The target is an Smr domain-containing protein from Vibrio, possibly a single domain of it: MLLESIRAATYEPAIRFKTDVTEARQRVVDFAIAEVRKKAEQGETVTVLTLDHIVNARYRLVDWLRSYFIKEGFSFSVSSTPERVTVIIRW

The starting binder is an antibody Fv: VH: QVQLVQSGAEVKKPGSSVKVSCKASGGSPLLYFIHWVRQAPGQGLEWIGRILLDDGLTNYNQKFKGRATITADKSTSTAYMELSSLRSEDTAVYYCARQDPLFPPALAYWGQGTLVTVSS VL: QIQLTQSPSSLSASVGDRVTITCSASSSVLSMYWYQQKPGKAPKAWIYYDSSPPSGVPSRFSGSGSGTDYTLTISSLQPEDFATYYCQQQYGGLATFGGGTKVEIK

Computed backbone of the complex, before any changes:
Amino acid sequence: MLLESIRAATYEPAIRFKTDVTEARQRVVDFAIAEVRKKAEQGETVTVLTLDHIVNARYRLVDWLRSYFIKEGFSFSVSSTPERVTVIIRW
Amino acid sequence: QVQLVQSGAEVKKPGSSVKVSCKASGGSPLLYFIHWVRQAPGQGLEWIGRILLDDGLTNYNQKFKGRATITADKSTSTAYMELSSLRSEDTAVYYCARQDPLFPPALAYWGQGTLVTVSS
Amino acid sequence: QIQLTQSPSSLSASVGDRVTITCSASSSVLSMYWYQQKPGKAPKAWIYYDSSPPSGVPSRFSGSGSGTDYTLTISSLQPEDFATYYCQQQYGGLATFGGGTKVEIK
């Protein structure tokens, strides 16, 4: 998994990869905010997001999500498997 | 809602190539994969490969490396699967399916299928 | 590459029967997904390991298992459950399907 992720990052066309990263990060942050609001409206204090491991490695989505939600005062935890990365956001 | 529409049926001769298209519409604007899966008559599902539509990252079943080429056009939300050096055993229905990057990462949405017939 | 072996390859059962289909992986996997396919139709996502199924899946269907061994259970078989069921896993960006189990109603 780690080696495969490193090889994918090394091989990809630099221009296309860099162009897509900012848009992908923003879409995921916006989705996470919407999920937090939906769960809060249902009376819950936690939401869970699970991301494809390769997509997370390629776009560094968890790091971006962590930065945003920690700054906003949420609890943020992560667990990983070879297949997926799970993010738990609490408030 | 998410809809996947595939190109029409094709009849091909052995040794030729086929290119099947899959146009995606609807659904979340999140990053997603298009997978290609085939099913020979009377047989089970066989995974060919996948592509991350946004940037073209691909993964292939080793069985099809060298013969299958999966591509995408992000501007039209269309994925393509090309299979070369066709043989009679490549006769199958070819499906595209969408996997969103969020859990559950199952193949939640499927195209209608494209019959490819390879006959001498 | 992980291989999935489904058992049985086919079965016949009566309406009301409890039906169990198994899927064994060649090495441990963290998730398993089940698909229902009716003749002439594309497969449908049906049961997700350890999460709620898609909308519209009857409650008589359930999935269980861990490691290498997973099951799909139909608690009370209905006539509309005639279909072929496939297990599927994903690991390292690669996917594998089981060979399928055809369920026929007596």

Binder residues are labeled heavy or light and numbered sequentially along each chain. The target site combines a hydrophobic patch (Val28, Phe31, Leu51, Val55) with the charged Arg27, Asp52 and Arg58, all engaged by the heavy chain. The light chain meets target Thr81 to Glu83. All structures and outcomes are computed, and none has been tested experimentally. The template is the best design so far.

## Mutant 1: heavy 52 and 57

Modeling suggests that threonine in place of heavy Leu52, with isoleucine in place of heavy Leu57, loosens binding relative to the template. The leucines rest against target Val55 and Arg58, respectively. Beta-branched replacements may fit less well, but the mutant cannot be placed reliably.

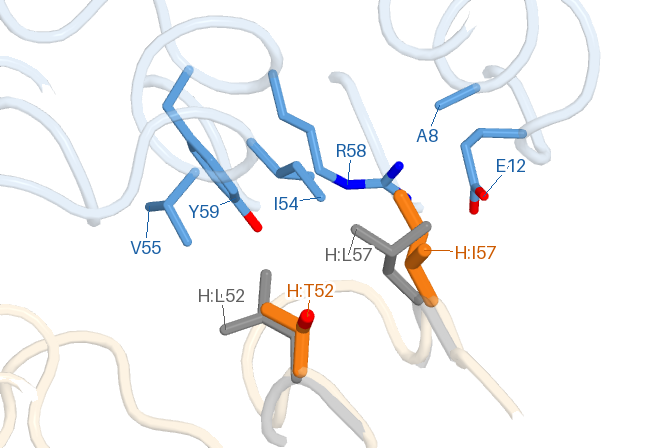
Heavy Thr52 and Ile57 on the template's pose near target Val55 and Arg58, with old side chains gray, new ones orange and target residues blue. The close-ups each come from a single predicted structure, whose polar contacts are dashed; the text follows the consensus of the predictions, so the two can differ.

## Mutant 2: heavy 99

In the model, lysine in place of heavy Gln99 renders the binder less sticky. The glutamine only grazes target Asp52. Lysine could in principle pair with that carboxylate, but no dependable pose supports this.

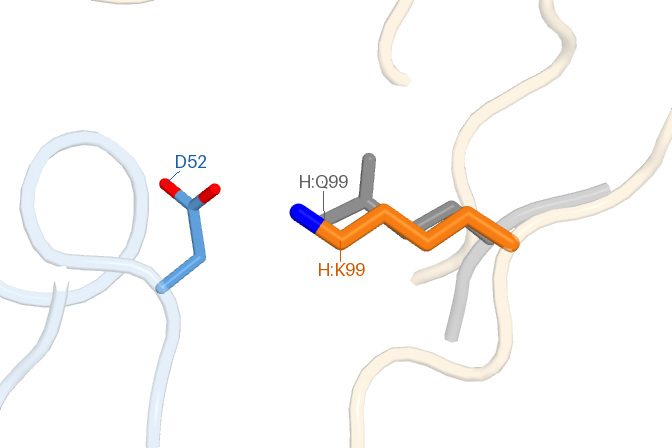
Heavy Lys99 on the template's pose near target Asp52.

## Mutant 3: light 50 and 93

Tyrosine in place of light Asp50, with asparagine in place of light Gly93, is predicted to give a poorer binder. The original residues brush target Arg84 and Ile54, respectively. The new contacts are uncertain, though removing a negative charge near the arginine may contribute.

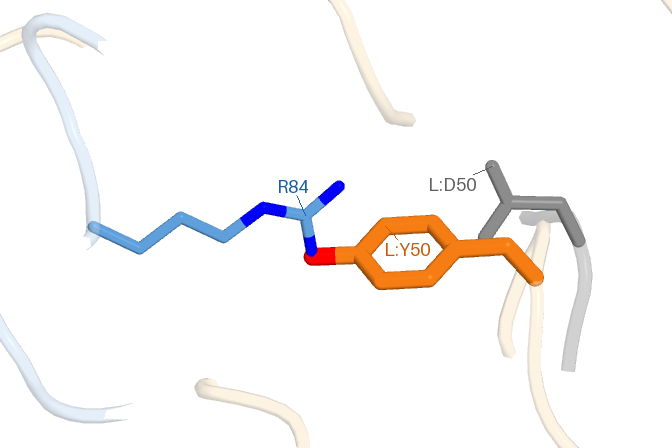
Light Tyr50 on the template's pose near target Arg84.

## Mutant 4: heavy 102 and light 91

Modeling suggests that threonine in place of heavy Leu102, with aspartate in place of light Tyr91, greatly loosens binding. The leucine packs against target Phe31 and Leu51, the tyrosine against target Pro82 and Glu83. No reliable pose emerges; lost hydrophobic packing and repulsion from the glutamate are both plausible causes.

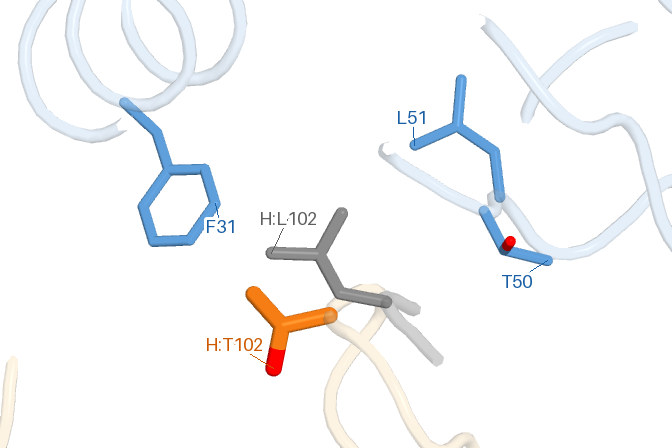
Heavy Thr102 on the template's pose near target Phe31 and Leu51.

## Mutant 5: heavy 30 and 101

In the model, glycines in place of heavy Leu30 and Pro101 render the binder far less sticky. The leucine covers target Arg27, Val28 and Phe31, and the proline shares a backbone hydrogen bond with target Asp52. The mutant's placement is unresolved, but glycine may leave the loops too flexible.

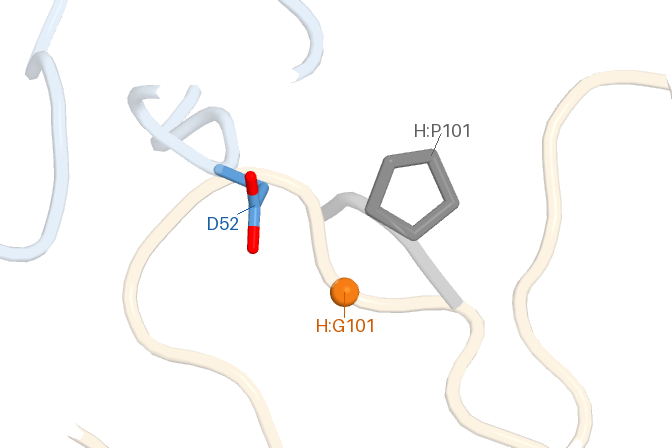
Heavy Gly101 on the template's pose near target Asp52.

## Mutant 6: heavy 57 and 101

Tyrosine in place of heavy Leu57, with glutamine in place of heavy Pro101, is predicted to give a better binder, which becomes the template. The broader tyrosine keeps the contact with target Arg58 and adds Ile54. Glutamine, like proline, hydrogen-bonds to the target Asp52 backbone, and also packs against Val55.

Heavy Leu31 gains target Val55 and Leu61, and heavy Leu102 gains target Leu49. Heavy Asp55 stops packing against target Arg58, and heavy Phe103 loses its backbone bond to target Thr50. Wider hydrophobic coverage may explain the gain, which cannot be assigned to either substitution alone.

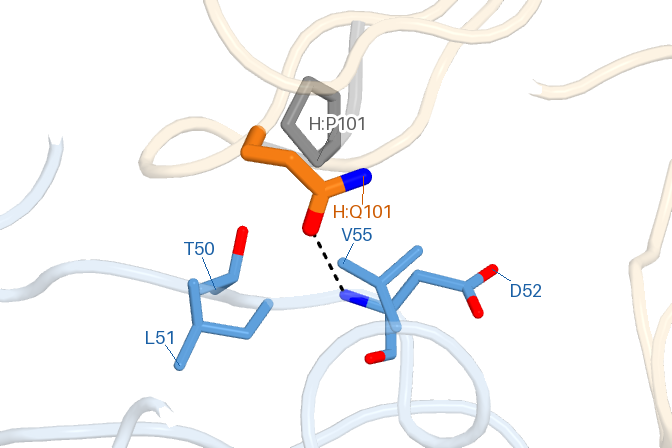
Heavy Gln101 in place of proline, near target Asp52 and Val55.

## Mutant 7: heavy 57 and 99

Modeling suggests that glutamate in place of heavy Tyr57, with lysine in place of heavy Gln99, sharply loosens binding. In this template the tyrosine lies against target Ile54 and Arg58, and the glutamine hydrogen-bonds to target Asp52. Both interactions may suffer, although the new geometry is undetermined.

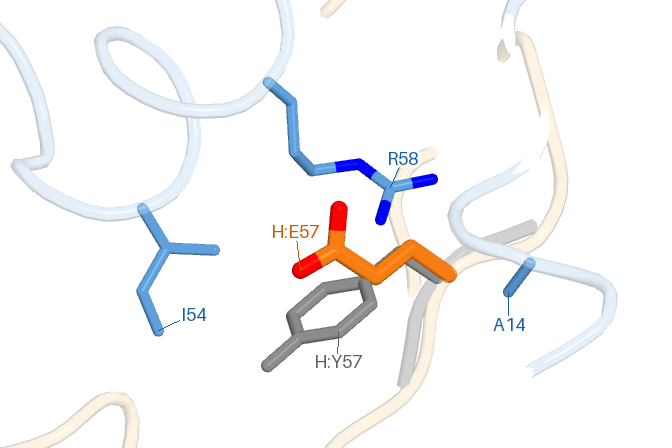
Heavy Glu57 on the template's pose near target Ile54 and Arg58.

## Mutant 8: light 31 and 90

In the model, glutamate in place of light Ser31, with histidine in place of light Gln90, leaves the binder about as sticky as before, and the template stands. The serine skims target Glu83 and Arg84, whereas the glutamate packs and forms a salt bridge with Arg84. Light position 90 remains marginal. Heavy Pro29 gains a backbone hydrogen bond to target Arg27, but light Tyr33 loses its bond to target Arg84, perhaps offsetting the gains.

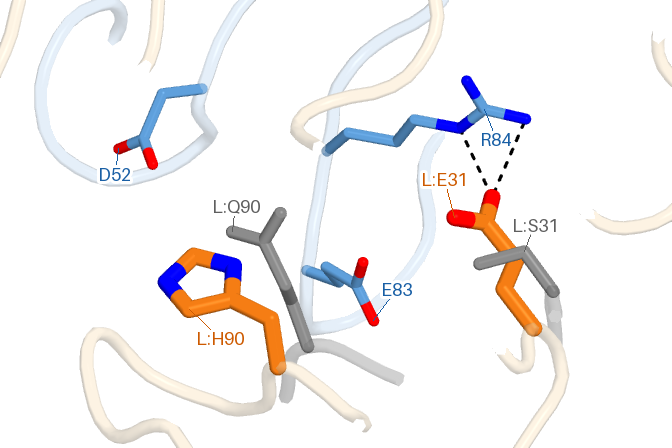
Light Glu31 and His90 near target Asp52, Glu83 and Arg84.

## Mutant 9: light 92

Asparagine in place of light Gly92 is predicted to give a better binder and is carried forward. Glycine scarcely reaches target Ile54 and Pro82. Asparagine packs against and hydrogen-bonds to target His53, and its backbone bonds with that of target Pro82. Light Leu30 and Ser31 gain contacts with target Glu83, while light Tyr33 loses its bond to target Arg84. The amide probably supplies a polar anchor that glycine cannot.

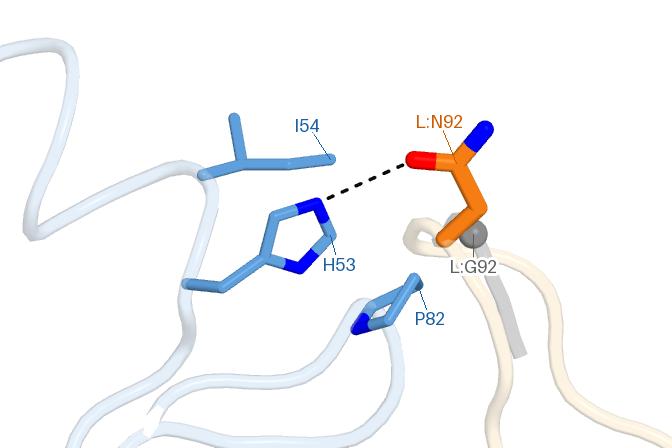
Light Asn92 in place of glycine, near target His53 and Pro82.

## Mutant 10: heavy 30 and light 52

The modeled complex suggests that serine in place of heavy Leu30, with asparagine in place of light Ser52, tightens binding, and both enter the template. Of the leucine's partners, target Arg27, Val28 and Phe31, serine keeps only Val28. However, heavy Leu31 gains target Val28 and heavy Leu102 gains target Ala32, so a smaller residue may let its neighbors settle closer. Light position 52 makes no stable contact before or after, and its contribution is unknown.

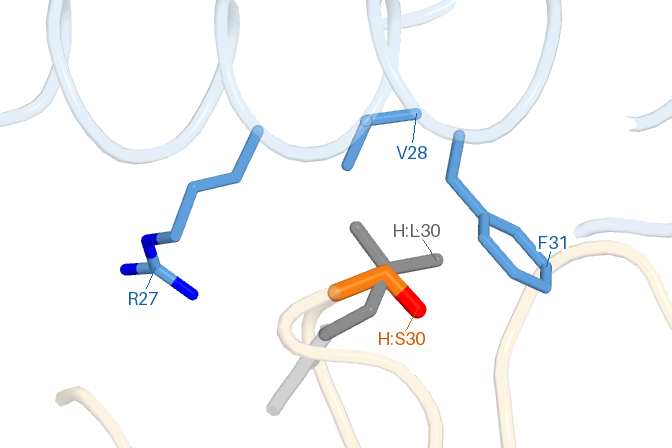
Heavy Ser30 in place of leucine, near target Arg27, Val28 and Phe31.

## Mutant 11: heavy 102 and light 91

In the model, alanine in place of heavy Leu102, with aspartate in place of light Tyr91, renders the binder far less sticky. The leucine now nestles among target Val28, Phe31, Ala32, Leu49 and Leu51. No trustworthy pose results, but alanine is probably too small there, and aspartate lacks the ring that covers target Pro82 and Glu83.

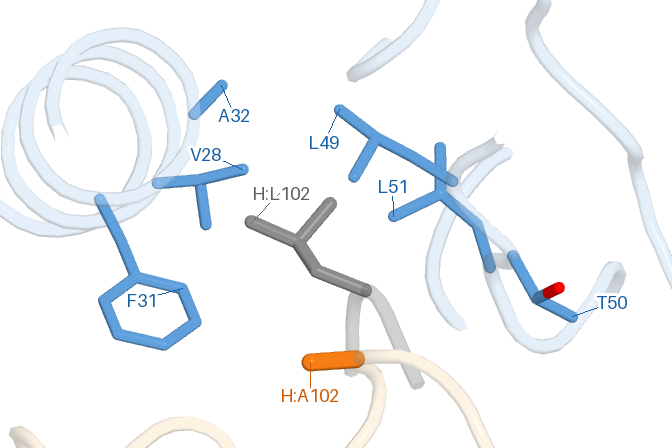
Heavy Ala102 on the template's pose near target Phe31, Leu49 and Leu51.

## Mutant 12: heavy 50 and light 33

Tyrosine in place of heavy Arg50, with phenylalanine in place of light Tyr33, is predicted to give a much poorer binder. The substitutions remove the charge that pairs with target Asp52 and the hydroxyl that, in this template, again bonds to target Arg84. Either loss could matter, and the new arrangement is uncertain.

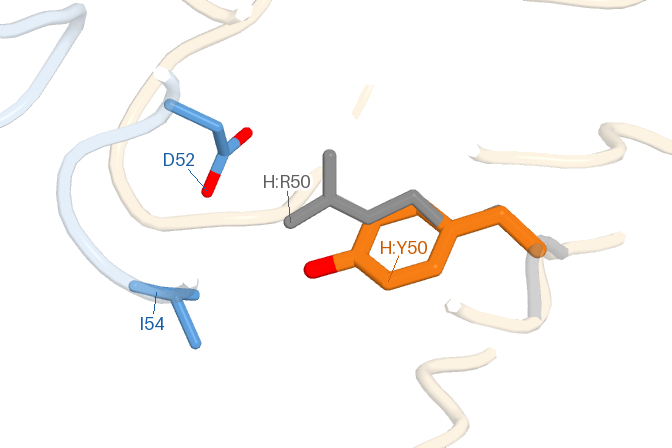
Heavy Tyr50 on the template's pose near target Asp52 and Ile54.

## Mutant 13: heavy 52 and 99

Modeling suggests that glycine in place of heavy Leu52, with arginine in place of heavy Gln99, greatly loosens binding. Glycine removes the side chain that meets target Val55, and arginine may crowd the spot where glutamine grazes target Asp52. Without a reliable pose, both explanations are tentative.

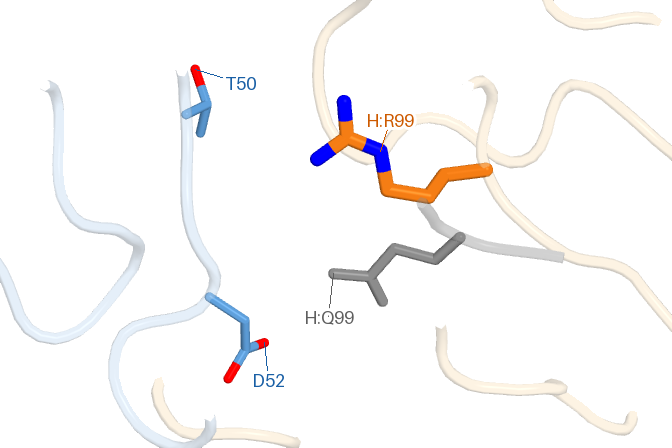
Heavy Arg99 on the template's pose near target Thr50 and Asp52.

## Mutant 14: heavy 104

In the model, isoleucine in place of heavy Pro104 renders the binder far less sticky. Proline hardly contacts target Thr50 and the mutant has no settled placement, so contacts do not explain the loss. The rigid ring may maintain the shape of CDR-H3.

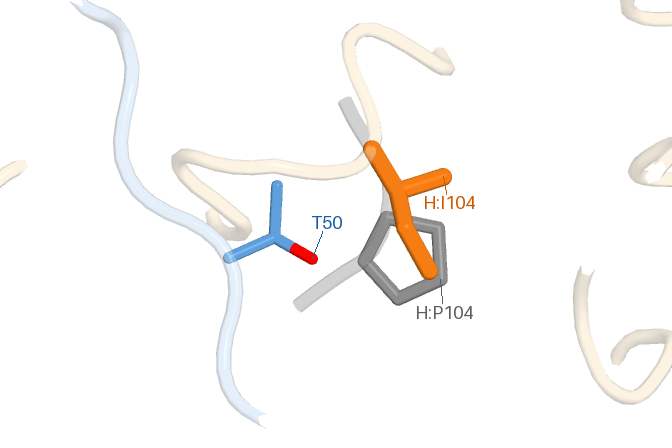
Heavy Ile104 on the template's pose near target Thr50.

## Mutant 15: heavy 101 and 105

Isoleucine in place of heavy Gln101, with glutamate in place of heavy Pro105, is predicted to give a much poorer binder. Isoleucine keeps the packing against target Val55 but loses the bond to the Asp52 backbone. Glutamate, like the proline, makes only glancing contacts, now including the like-charged target Asp52. Heavy Asp54 also loses its hydrogen bond to target Thr19, and light Asp50 its salt bridge to target Arg84, suggesting a wider disturbance.

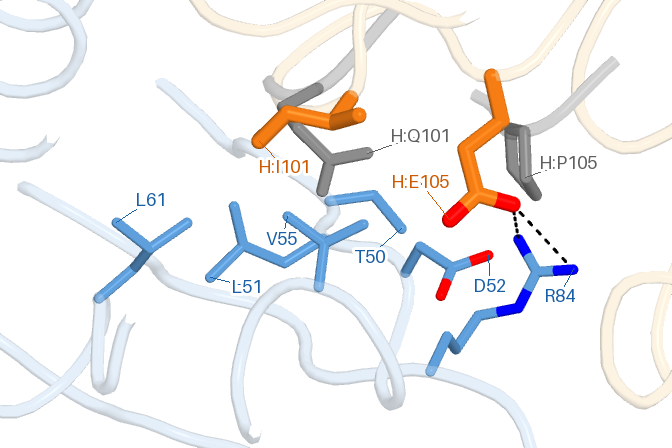
Heavy Ile101 and Glu105 near target Asp52, Val55 and Arg84.

## Mutant 16: heavy 102

Modeling suggests that arginine in place of heavy Leu102 sharply loosens binding. The leucine fills the hydrophobic patch around target Phe31 and Leu51 and shares a backbone bond with target Thr50. The mutant cannot be positioned with confidence, but burying a charge there is probably costly.

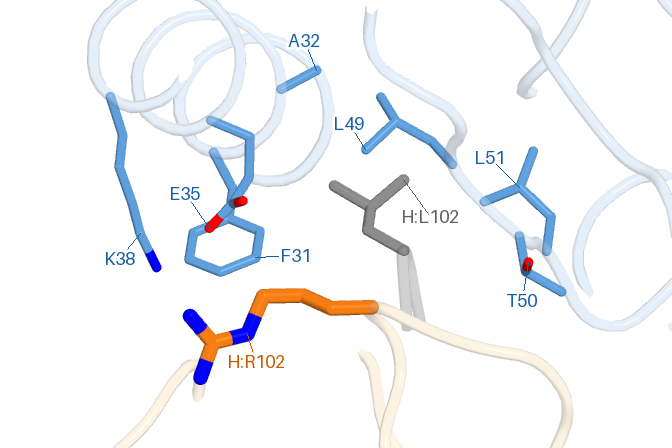
Heavy Arg102 on the template's pose near target Phe31, Leu49 and Leu51.

## Mutant 17: heavy 50 and 54

In the model, isoleucine in place of heavy Arg50, with leucine in place of heavy Asp54, renders the binder far less sticky. The arginine pairs with target Asp52, while the aspartate pairs with target Arg27 and makes a backbone hydrogen bond with Thr19. The new contacts are unclear, but neither replacement can form a salt bridge.

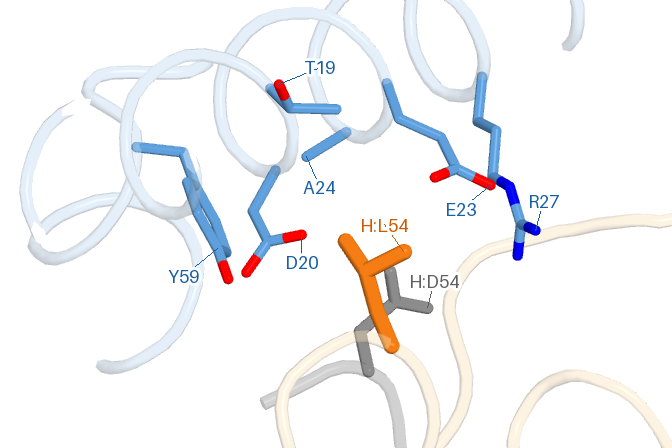
Heavy Leu54 in place of aspartate, near target Thr19 and Arg27.

## Mutant 18: heavy 101

Leucine in place of heavy Gln101 is predicted to give a much poorer binder. It packs against target Leu51, Asp52 and Val55 but lacks glutamine's bond to the Asp52 backbone. Heavy Leu31 also loses target Leu61, and heavy Leu102 loses target Ala32. Extra local packing apparently cannot replace the hydrogen bond.

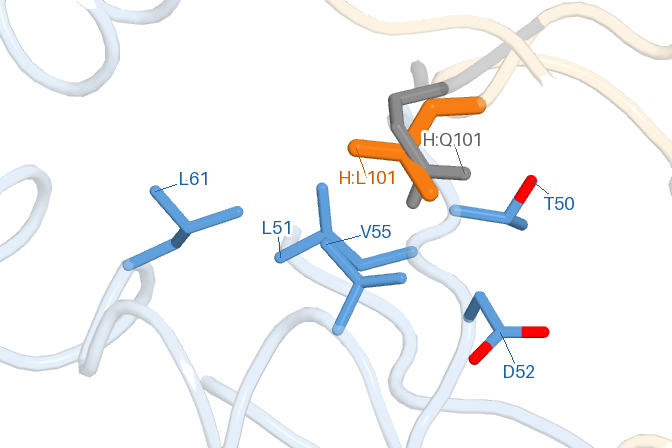
Heavy Leu101 in place of glutamine, near target Leu51, Asp52 and Val55.

## Final design and target preferences

The best design is mutant 10: VH: QVQLVQSGAEVKKPGSSVKVSCKASGGSPSLYFIHWVRQAPGQGLEWIGRILLDDGYTNYNQKFKGRATITADKSTSTAYMELSSLRSEDTAVYYCARQDQLFPPALAYWGQGTLVTVSS VL: QIQLTQSPSSLSASVGDRVTITCSASSSVLSMYWYQQKPGKAPKAWIYYDSNPPSGVPSRFSGSGSGTDYTLTISSLQPEDFATYYCQQQYNGLATFGGGTKVEIK

It carries heavy Ser30, Tyr57 and Gln101 and light Asn52 and Asn92. It is predicted to bind far better than the start, with moderate confidence in the interface.

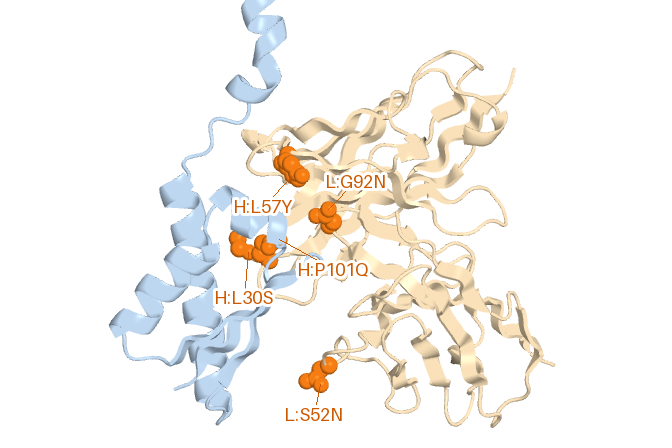
The final complex, with the target pale blue, the binder pale orange and substituted side chains as orange spheres.

The predictions favor a hydrophobic core, with heavy Leu102 against target Phe31 and its neighbors, heavy Leu31 against target Val28, Tyr59 and Leu61, and heavy Phe33 and Leu52 against target Val55. Tyrosines suit heavy 57 and light 91, and a small serine suits heavy 30, though these are tested only in paired substitutions. Amides are favored at heavy 101 and light 92, bonding to the target Asp52 backbone and His53. Heavy Arg50, Asp54 and Asp55 and light Asp50 complement the charges of target Asp52, Arg27, Arg58 and Arg84, respectively.

The predictions disfavor lysine or arginine at heavy 99, aliphatic residues at heavy 101, arginine at heavy 102 and isoleucine for heavy Pro104. Paired substitutions also argue against shrinking heavy Leu102, introducing glycine into the contact loops or removing the salt bridges.